Client: The target is a transcriptional regulator from Campylobacterales, possibly a single domain of it: MGNNLSKRDIAGILNIDTKTLYNWKKNKPELYRIVMLGFKFNELLKQAQNNLDELQQIAKENQNFRLK

The starting nanobody, numbered sequentially along its chain, is: QVQLVESGGGLVQPGGSLRLSCAASGSSISNYDMGWYRQAPGKQRELVAHISNYGRTNYADSVKGRFTISRDNAKNTVYLQMNSLKPEDTAVYYCNEVYPFIFLGGGRLYEAIGSWGQGTQVTVSS

Predicted complex (target, then binder):
């Protein structure tokens, strides 16, 4: 389940227009990289929480499964 | 670009119930977190309920236990069941796509991503 935000979404979240974000990519590549890494890290945190919930659901289903 | 249309509002007495719907078109909402916001006259728009793309829910303290957010990705629709309504719940209700920032201490910041629709008016008065 990917939550890849579009550049328009990212610009909206940062309260800038998309032209500003494109300008960072071209003319301030270190700033752009740090911003994009921040969004990537947050996406990984969200995915980790989802994965934990899925593992907990699997554990609950296996508690209900009885080989005996 | 997703378009979101809210419906289901109305006038109800205190203690009553309403179910709001948020119909999405133009693209799928299945990969997005969704939220219900409300805005009373003269107040800032506030998030009242959030549902993640995988089904985790979060609520503002003021509505916890009374409101339930749900989603039906097959119908591209989000719902808000509002029970035990109070006069202070009177507001225009909006849905939107939400991006959650997750803090390591467990707190969250929810940013609305999309454009705001017209909303649906909920009025709770005797």

Consultant: All structures and binding outcomes here come from computation, not from experimental measurement.

Client: For the first round, how would you label E111D: better, worse or a tie?

Consultant: A predicted tie. The replacement shortens an acidic side chain in the binder's CDR3 while keeping its charge. Neither version settles into a reliable position on the target, so there are no contacts to compare. The starting design remains the parent.

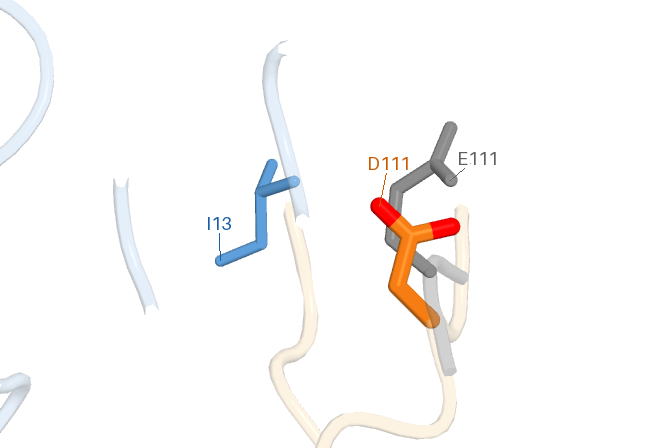
E111D near the target's Ile13, with the old side chain in gray, the new one in orange and target residues in blue. Dashes in these pictures mark polar contacts in a single prediction; only those that persist from model to model count as bonds in the text.

Client: Is N53S/E111R a favourable change for binding?

Consultant: It is predicted to be neutral. The binder gets a smaller polar residue in CDR2 and a charge reversal in CDR3, but how it meets the target is still uncertain. Neither replacement is kept.

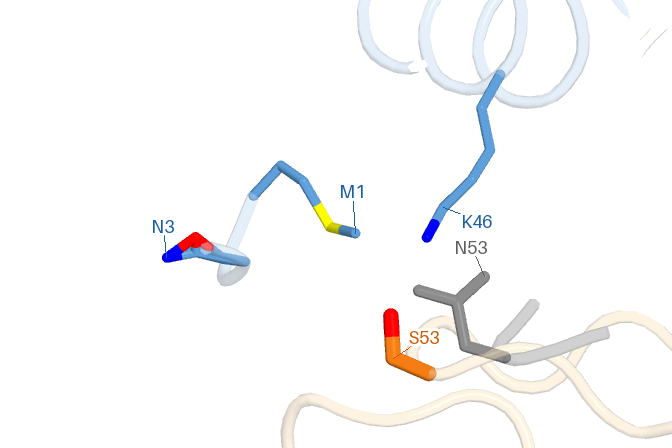
N53S with the target's Met1, Asn3 and Lys46.

Client: If the binder carried I113H, would it bind more strongly?

Consultant: No, modelled binding stays about the same. A polar ring takes the place of a branched hydrocarbon in CDR3, again without a dependable pose, and the parent stands.

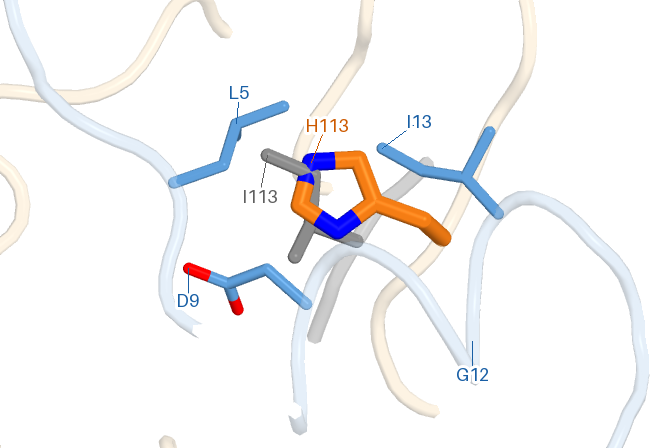
I113H with the target's Leu5, Asp9, Gly12 and Ile13.

Client: Would I102V make a stronger or a weaker candidate?

Consultant: Neither; it looks equivalent in the predictions. Valine trims one carbon from this hydrophobic CDR3 residue. With the binder's placement unresolved, that says little about what the position needs, and Ile102 stays.

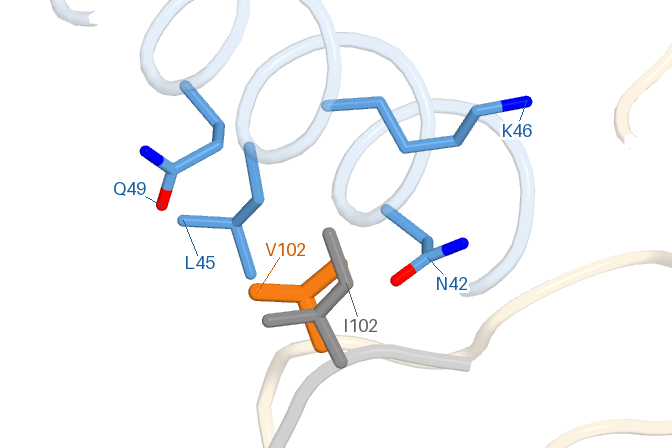
I102V with the target's Asn42, Leu45, Lys46 and Gln49.

Client: Would Y99M outcompete the parent?

Consultant: No, it is expected to lose. Methionine gives up the aromatic ring and hydroxyl of the binder's Tyr99, in CDR3. Either might matter, but both designs are too uncertainly placed for contacts to explain the drop. We keep the tyrosine.

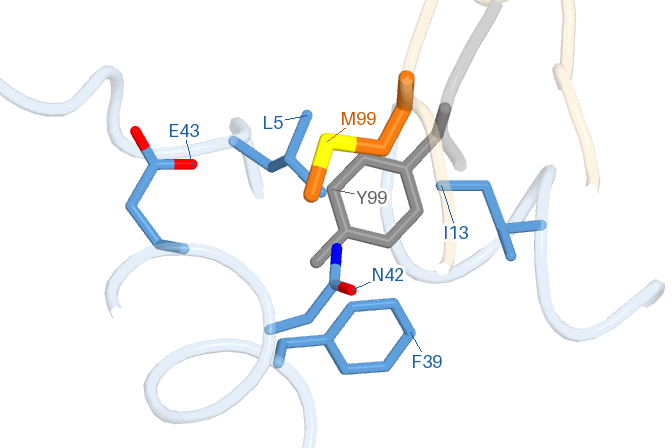
Y99M with the target's Leu5, Ile13, Phe39, Asn42 and Glu43.

Client: Does P100Q hurt binding?

Consultant: No, it is predicted to help, and this variant becomes the parent. The binder now takes a credible pose, with a backbone hydrogen bond between its Gln100 in CDR3 and the target's Asn42. Proline restricts the backbone and has no amide hydrogen to donate, so removing it may let the loop fit against the target's helix. The benefit need not come from glutamine's side chain.

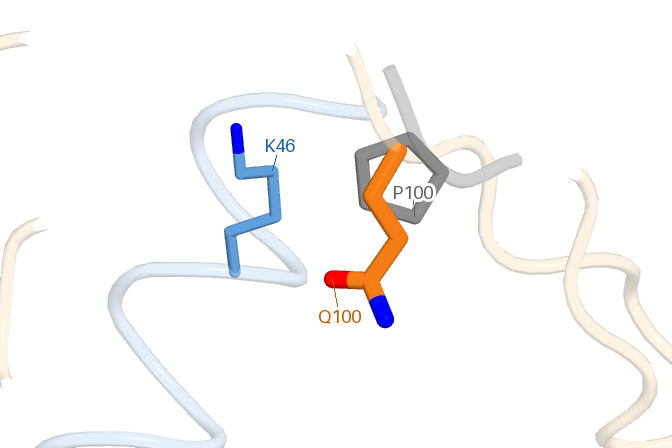
P100Q with the target's Lys46.

Client: On this new parent, what label does N53S get by itself?

Consultant: A tie, as computed. Neither asparagine nor serine at this CDR2 position holds a lasting contact with the target, which fits the lack of effect. Asn53 stays.

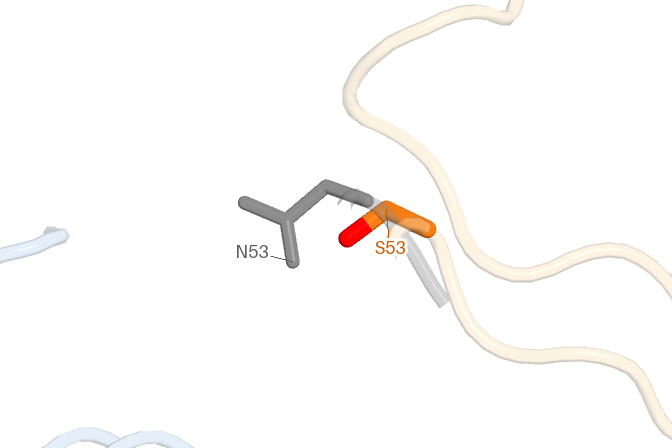
N53S, with no target residue near enough to be drawn.

Client: Is D33L favourable?

Consultant: No, it is predicted to be unfavourable by a large margin. The binder's Asp33, in CDR1, forms a salt bridge with the target's Lys46. Leucine is similar in size but has no charge to pair with lysine, and the reliable pose disappears. I infer that the bridge helps anchor this parent, which keeps its aspartate.

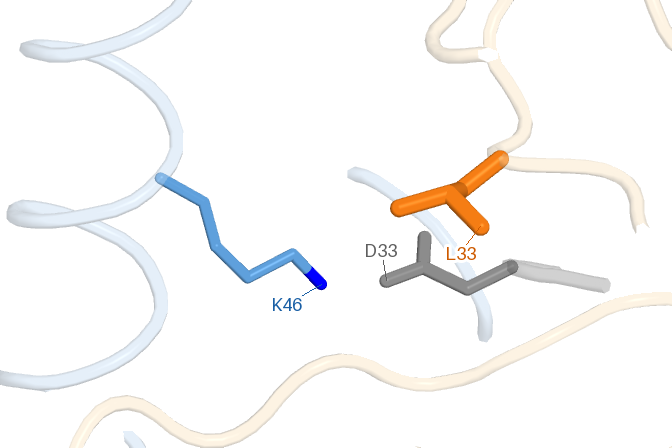
D33L with the target's Lys46.

Client: Would binding get stronger with D33I/R108T?

Consultant: No, it is expected to weaken. The bridge to the target's Lys46 is again removed, along with the binder's Arg108 in CDR3, which only grazes the target's Gln49. The pose becomes uncertain once more. A hydrophobic residue at 33 is the likely cause, given the previous round, though threonine's share cannot be separated. Both replacements are dropped.

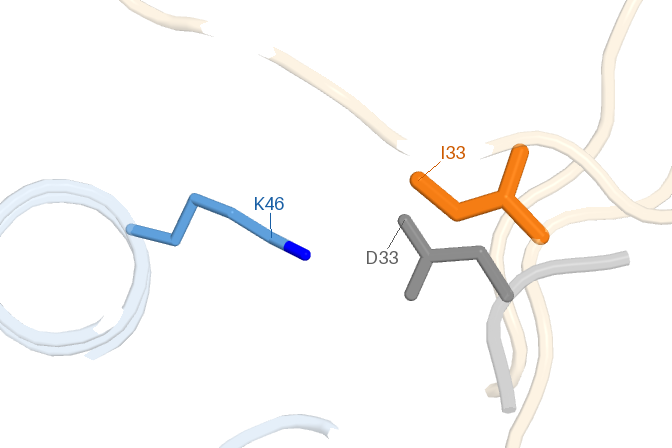
D33I with the target's Lys46.

Client: Is N31S/Q100S a stronger or a weaker candidate?

Consultant: The modelling makes it equivalent. In CDR1, the binder's Asn31 has a backbone hydrogen bond with the target's Asn4; Ser31 also bonds to Asn4 and rests against the target's Met1. Ser100 retains the backbone bond to the target's Asn42 and adds one to Lys46, but the binder's Asp33 loses its salt bridge.

The gains may offset that loss, so the bridge is apparently not indispensable in every setting. The tie also fits the idea that position 100 works through its backbone. The parent is unchanged.

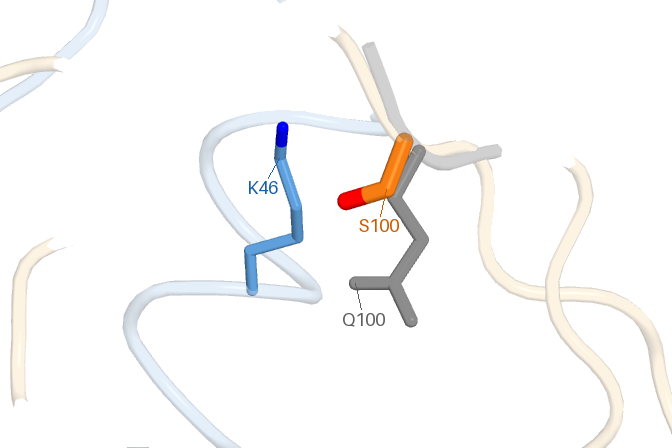
Q100S with the target's Lys46.

Client: Would Y54K beat the parent for the target?

Consultant: Probably not; the predictions have them evenly matched. The binder's Tyr54, in CDR2, lies against the target's Asn50, and lysine does the same. Its long hydrocarbon stem can plausibly stand in for the ring at that contact. Tyr54 is retained.

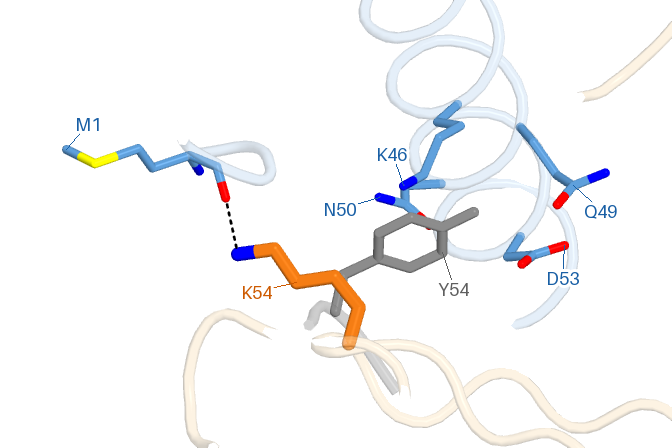
Y54K with the target's Met1, Lys46, Gln49, Asn50 and Asp53.

Client: Does R108Y/E111R harm binding?

Consultant: No, modelled binding improves, and both replacements enter the parent. Where the binder's Arg108 only brushes the target's Gln49, Tyr108 makes a hydrogen bond to it. A rigid ring with a hydroxyl may present a steadier partner to that amide than a flexible arginine does.

At 111, the binder's glutamate just reaches the target's Ile13, while arginine lightly touches Gly12, Ile13 and Asn15. The hydrogen bond is the more obvious gain, but neither replacement is tested alone on this parent, so the credit belongs to the pair.

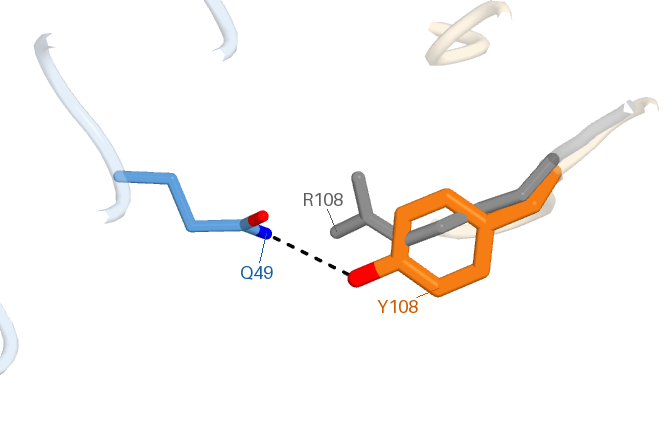
R108Y with the target's Gln49.

Client: Where does I113Y fall: better, worse or tied?

Consultant: Better, by prediction, and it is carried forward. The binder's Ile113 sits against the target's Asp9 and Ile13. Tyrosine keeps both contacts and extends to Leu5 and Gly12. Glycine has no side chain, so it probably leaves room on the helix for a broad, flat ring. Elsewhere, the binder's Arg111 now settles onto Ile13, while its Asn53 gives up a hydrogen bond that it makes to the target's Asn3 in the outgoing parent.

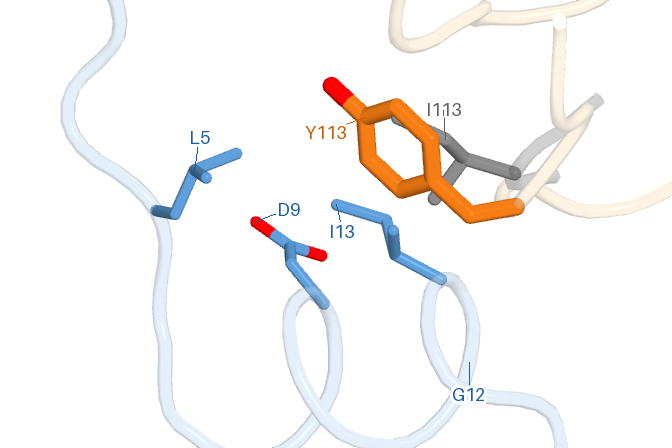
I113Y with the target's Leu5, Asp9, Gly12 and Ile13.

Client: Is R111Y a favourable replacement?

Consultant: No, it is computed to be unfavourable. The binder's Arg111 leans on the target's Ile13, whereas tyrosine finds no stable contact. The binder's Phe101 also leaves Ile13, and its Tyr99 loses both packing and a hydrogen bond with the target's Glu43. Perhaps a flexible side chain can lie along this surface where a stiff ring unsettles the loop. Arg111 stays.

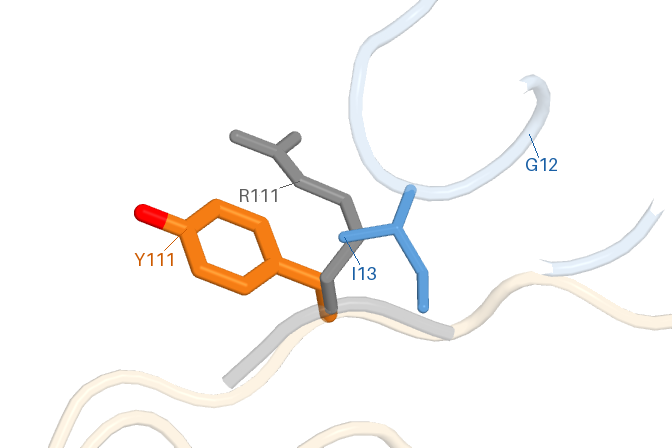
R111Y with the target's Gly12 and Ile13.

Client: If the binder carried S52N, would its hold on the target strengthen?

Consultant: Yes, it is predicted to, making this the new parent. The binder's Ser52, in CDR2, has no consistent contact, but the longer asparagine reaches the target's Lys46. Its neighbours join in: Asn53 hydrogen-bonds to Lys46, and Tyr54 now lies against Lys46 and Gln47 as well as Asn50.

There is a cost in CDR3, where Tyr99 loses its contacts with the target's Glu43 and Phe101 leaves the target's Phe39. Gathering CDR2 around the lysine seems to outweigh that.

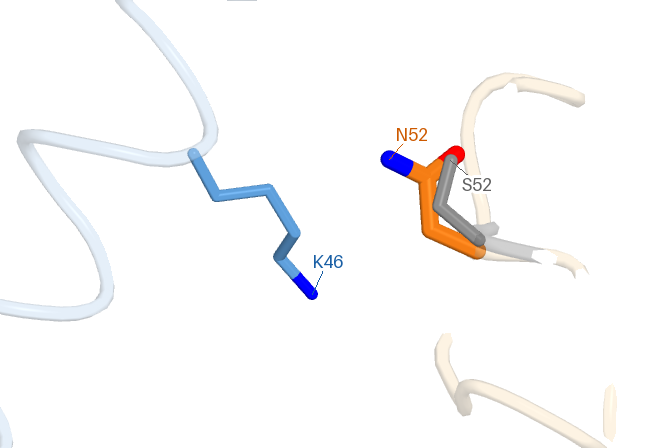
S52N with the target's Lys46.

Client: Does I29L give a stronger or a weaker candidate?

Consultant: Neither; predicted binding is much the same. This swaps one hydrophobic isomer for another in CDR1, and neither stays in touch with the target. The parent keeps Ile29.

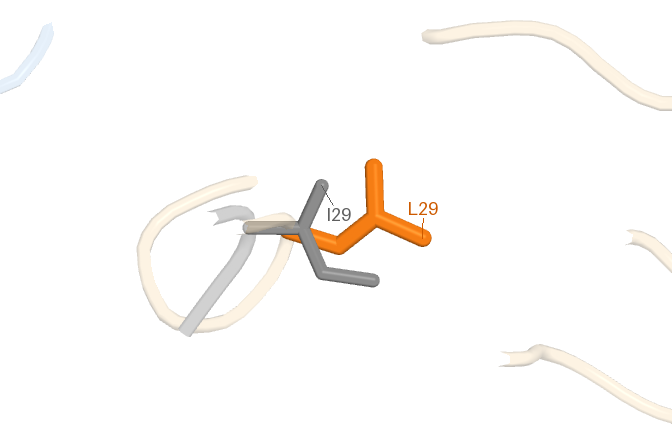
I29L, with no target residue within drawing range.

Client: Would Y54D win out over the parent?

Consultant: No, the expectation is that it loses. Aspartate hydrogen-bonds to the target's Asn50 but gives up tyrosine's packing across Lys46, Gln47 and Asn50. The binder's Asn52 and Asn53 also let go of Lys46.

CDR3 makes some gains, with Tyr99 bonding to the target's Glu43, Phe101 meeting Phe39 and Arg111 bonding to Asn15, but evidently too few. Since lysine is tolerated at 54 on an earlier parent, length and packing surface may matter more than the ring itself. Tyr54 stays.

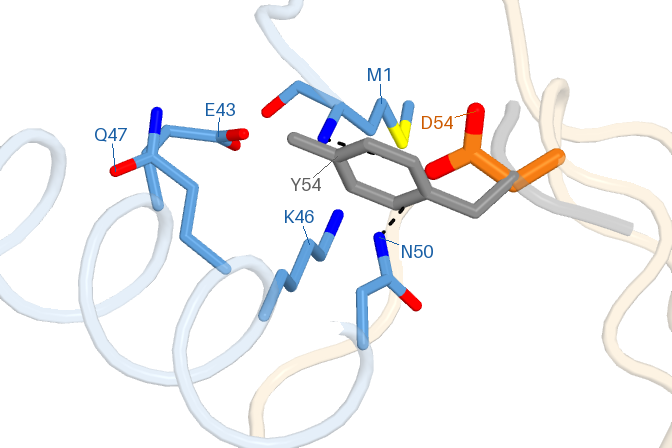
Y54D with the target's Met1, Glu43, Lys46, Gln47 and Asn50.

Client: Does Y113F hurt binding?

Consultant: No, computed binding is essentially unchanged. Without the hydroxyl, the ring still covers the target's Asp9, Gly12 and Ile13, though it loses Leu5. The binder's Tyr32, in CDR1, gains a hydrogen bond to Asp9. The ring therefore seems to do most of the work at 113, and the parent remains as it is.

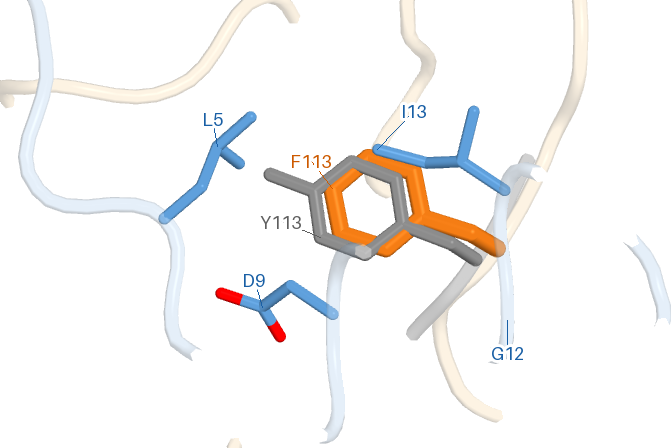
Y113F with the target's Leu5, Asp9, Gly12 and Ile13.

Client: Which design is best overall?

Consultant: The one carrying S52N/P100Q/R108Y/E111R/I113Y. It is predicted to bind far better than the start, although confidence in its interface is only moderate. Its sequence is: QVQLVESGGGLVQPGGSLRLSCAASGSSISNYDMGWYRQAPGKQRELVAHINNYGRTNYADSVKGRFTISRDNAKNTVYLQMNSLKPEDTAVYYCNEVYQFIFLGGGYLYRAYGSWGQGTQVTVSS

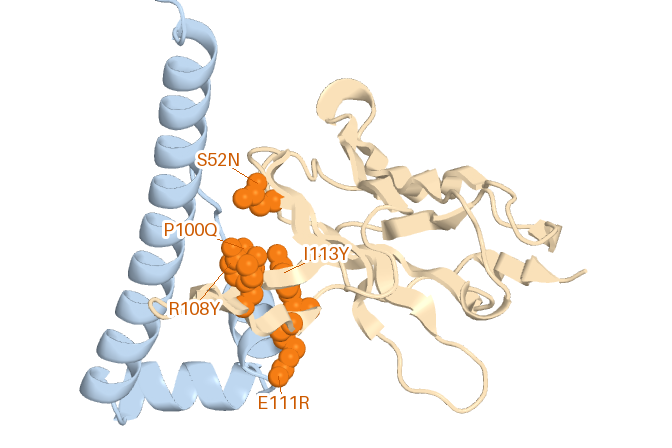
The whole final complex, with the target in pale blue, the binder in pale orange and the side chains that differ from the start as orange spheres.

Client: What does this target want from a binder?

Consultant: The predictions favour polar partners around the target's Lys46: an acid at binder position 33, asparagines at 52 and 53, and a long or broad side chain at 54. Further along that helix, the binder's Tyr108 bonds to Gln49 and its Arg56 forms a salt bridge with Asp53, though 56 is never varied.

They also favour CDR3 running close to the target's Asn42, which takes hydrogen bonds from Tyr99 and backbone bonds with Gln100 and Ile102. The binder's hydrophobic Ile102 and Leu104 cover the target's Leu45, with Leu104 also on Phe41. The target's patch around Leu5, Gly12 and Ile13 suits aromatic rings, supplied by Tyr32, Tyr99, Phe101 and Tyr113, with a flexible Arg111 alongside. Phenylalanine serves about as well at 113.

On the binder, they argue against proline at 100, hydrophobic residues at 33, aspartate at 54, tyrosine at 111 and, with less structural support, methionine at 99.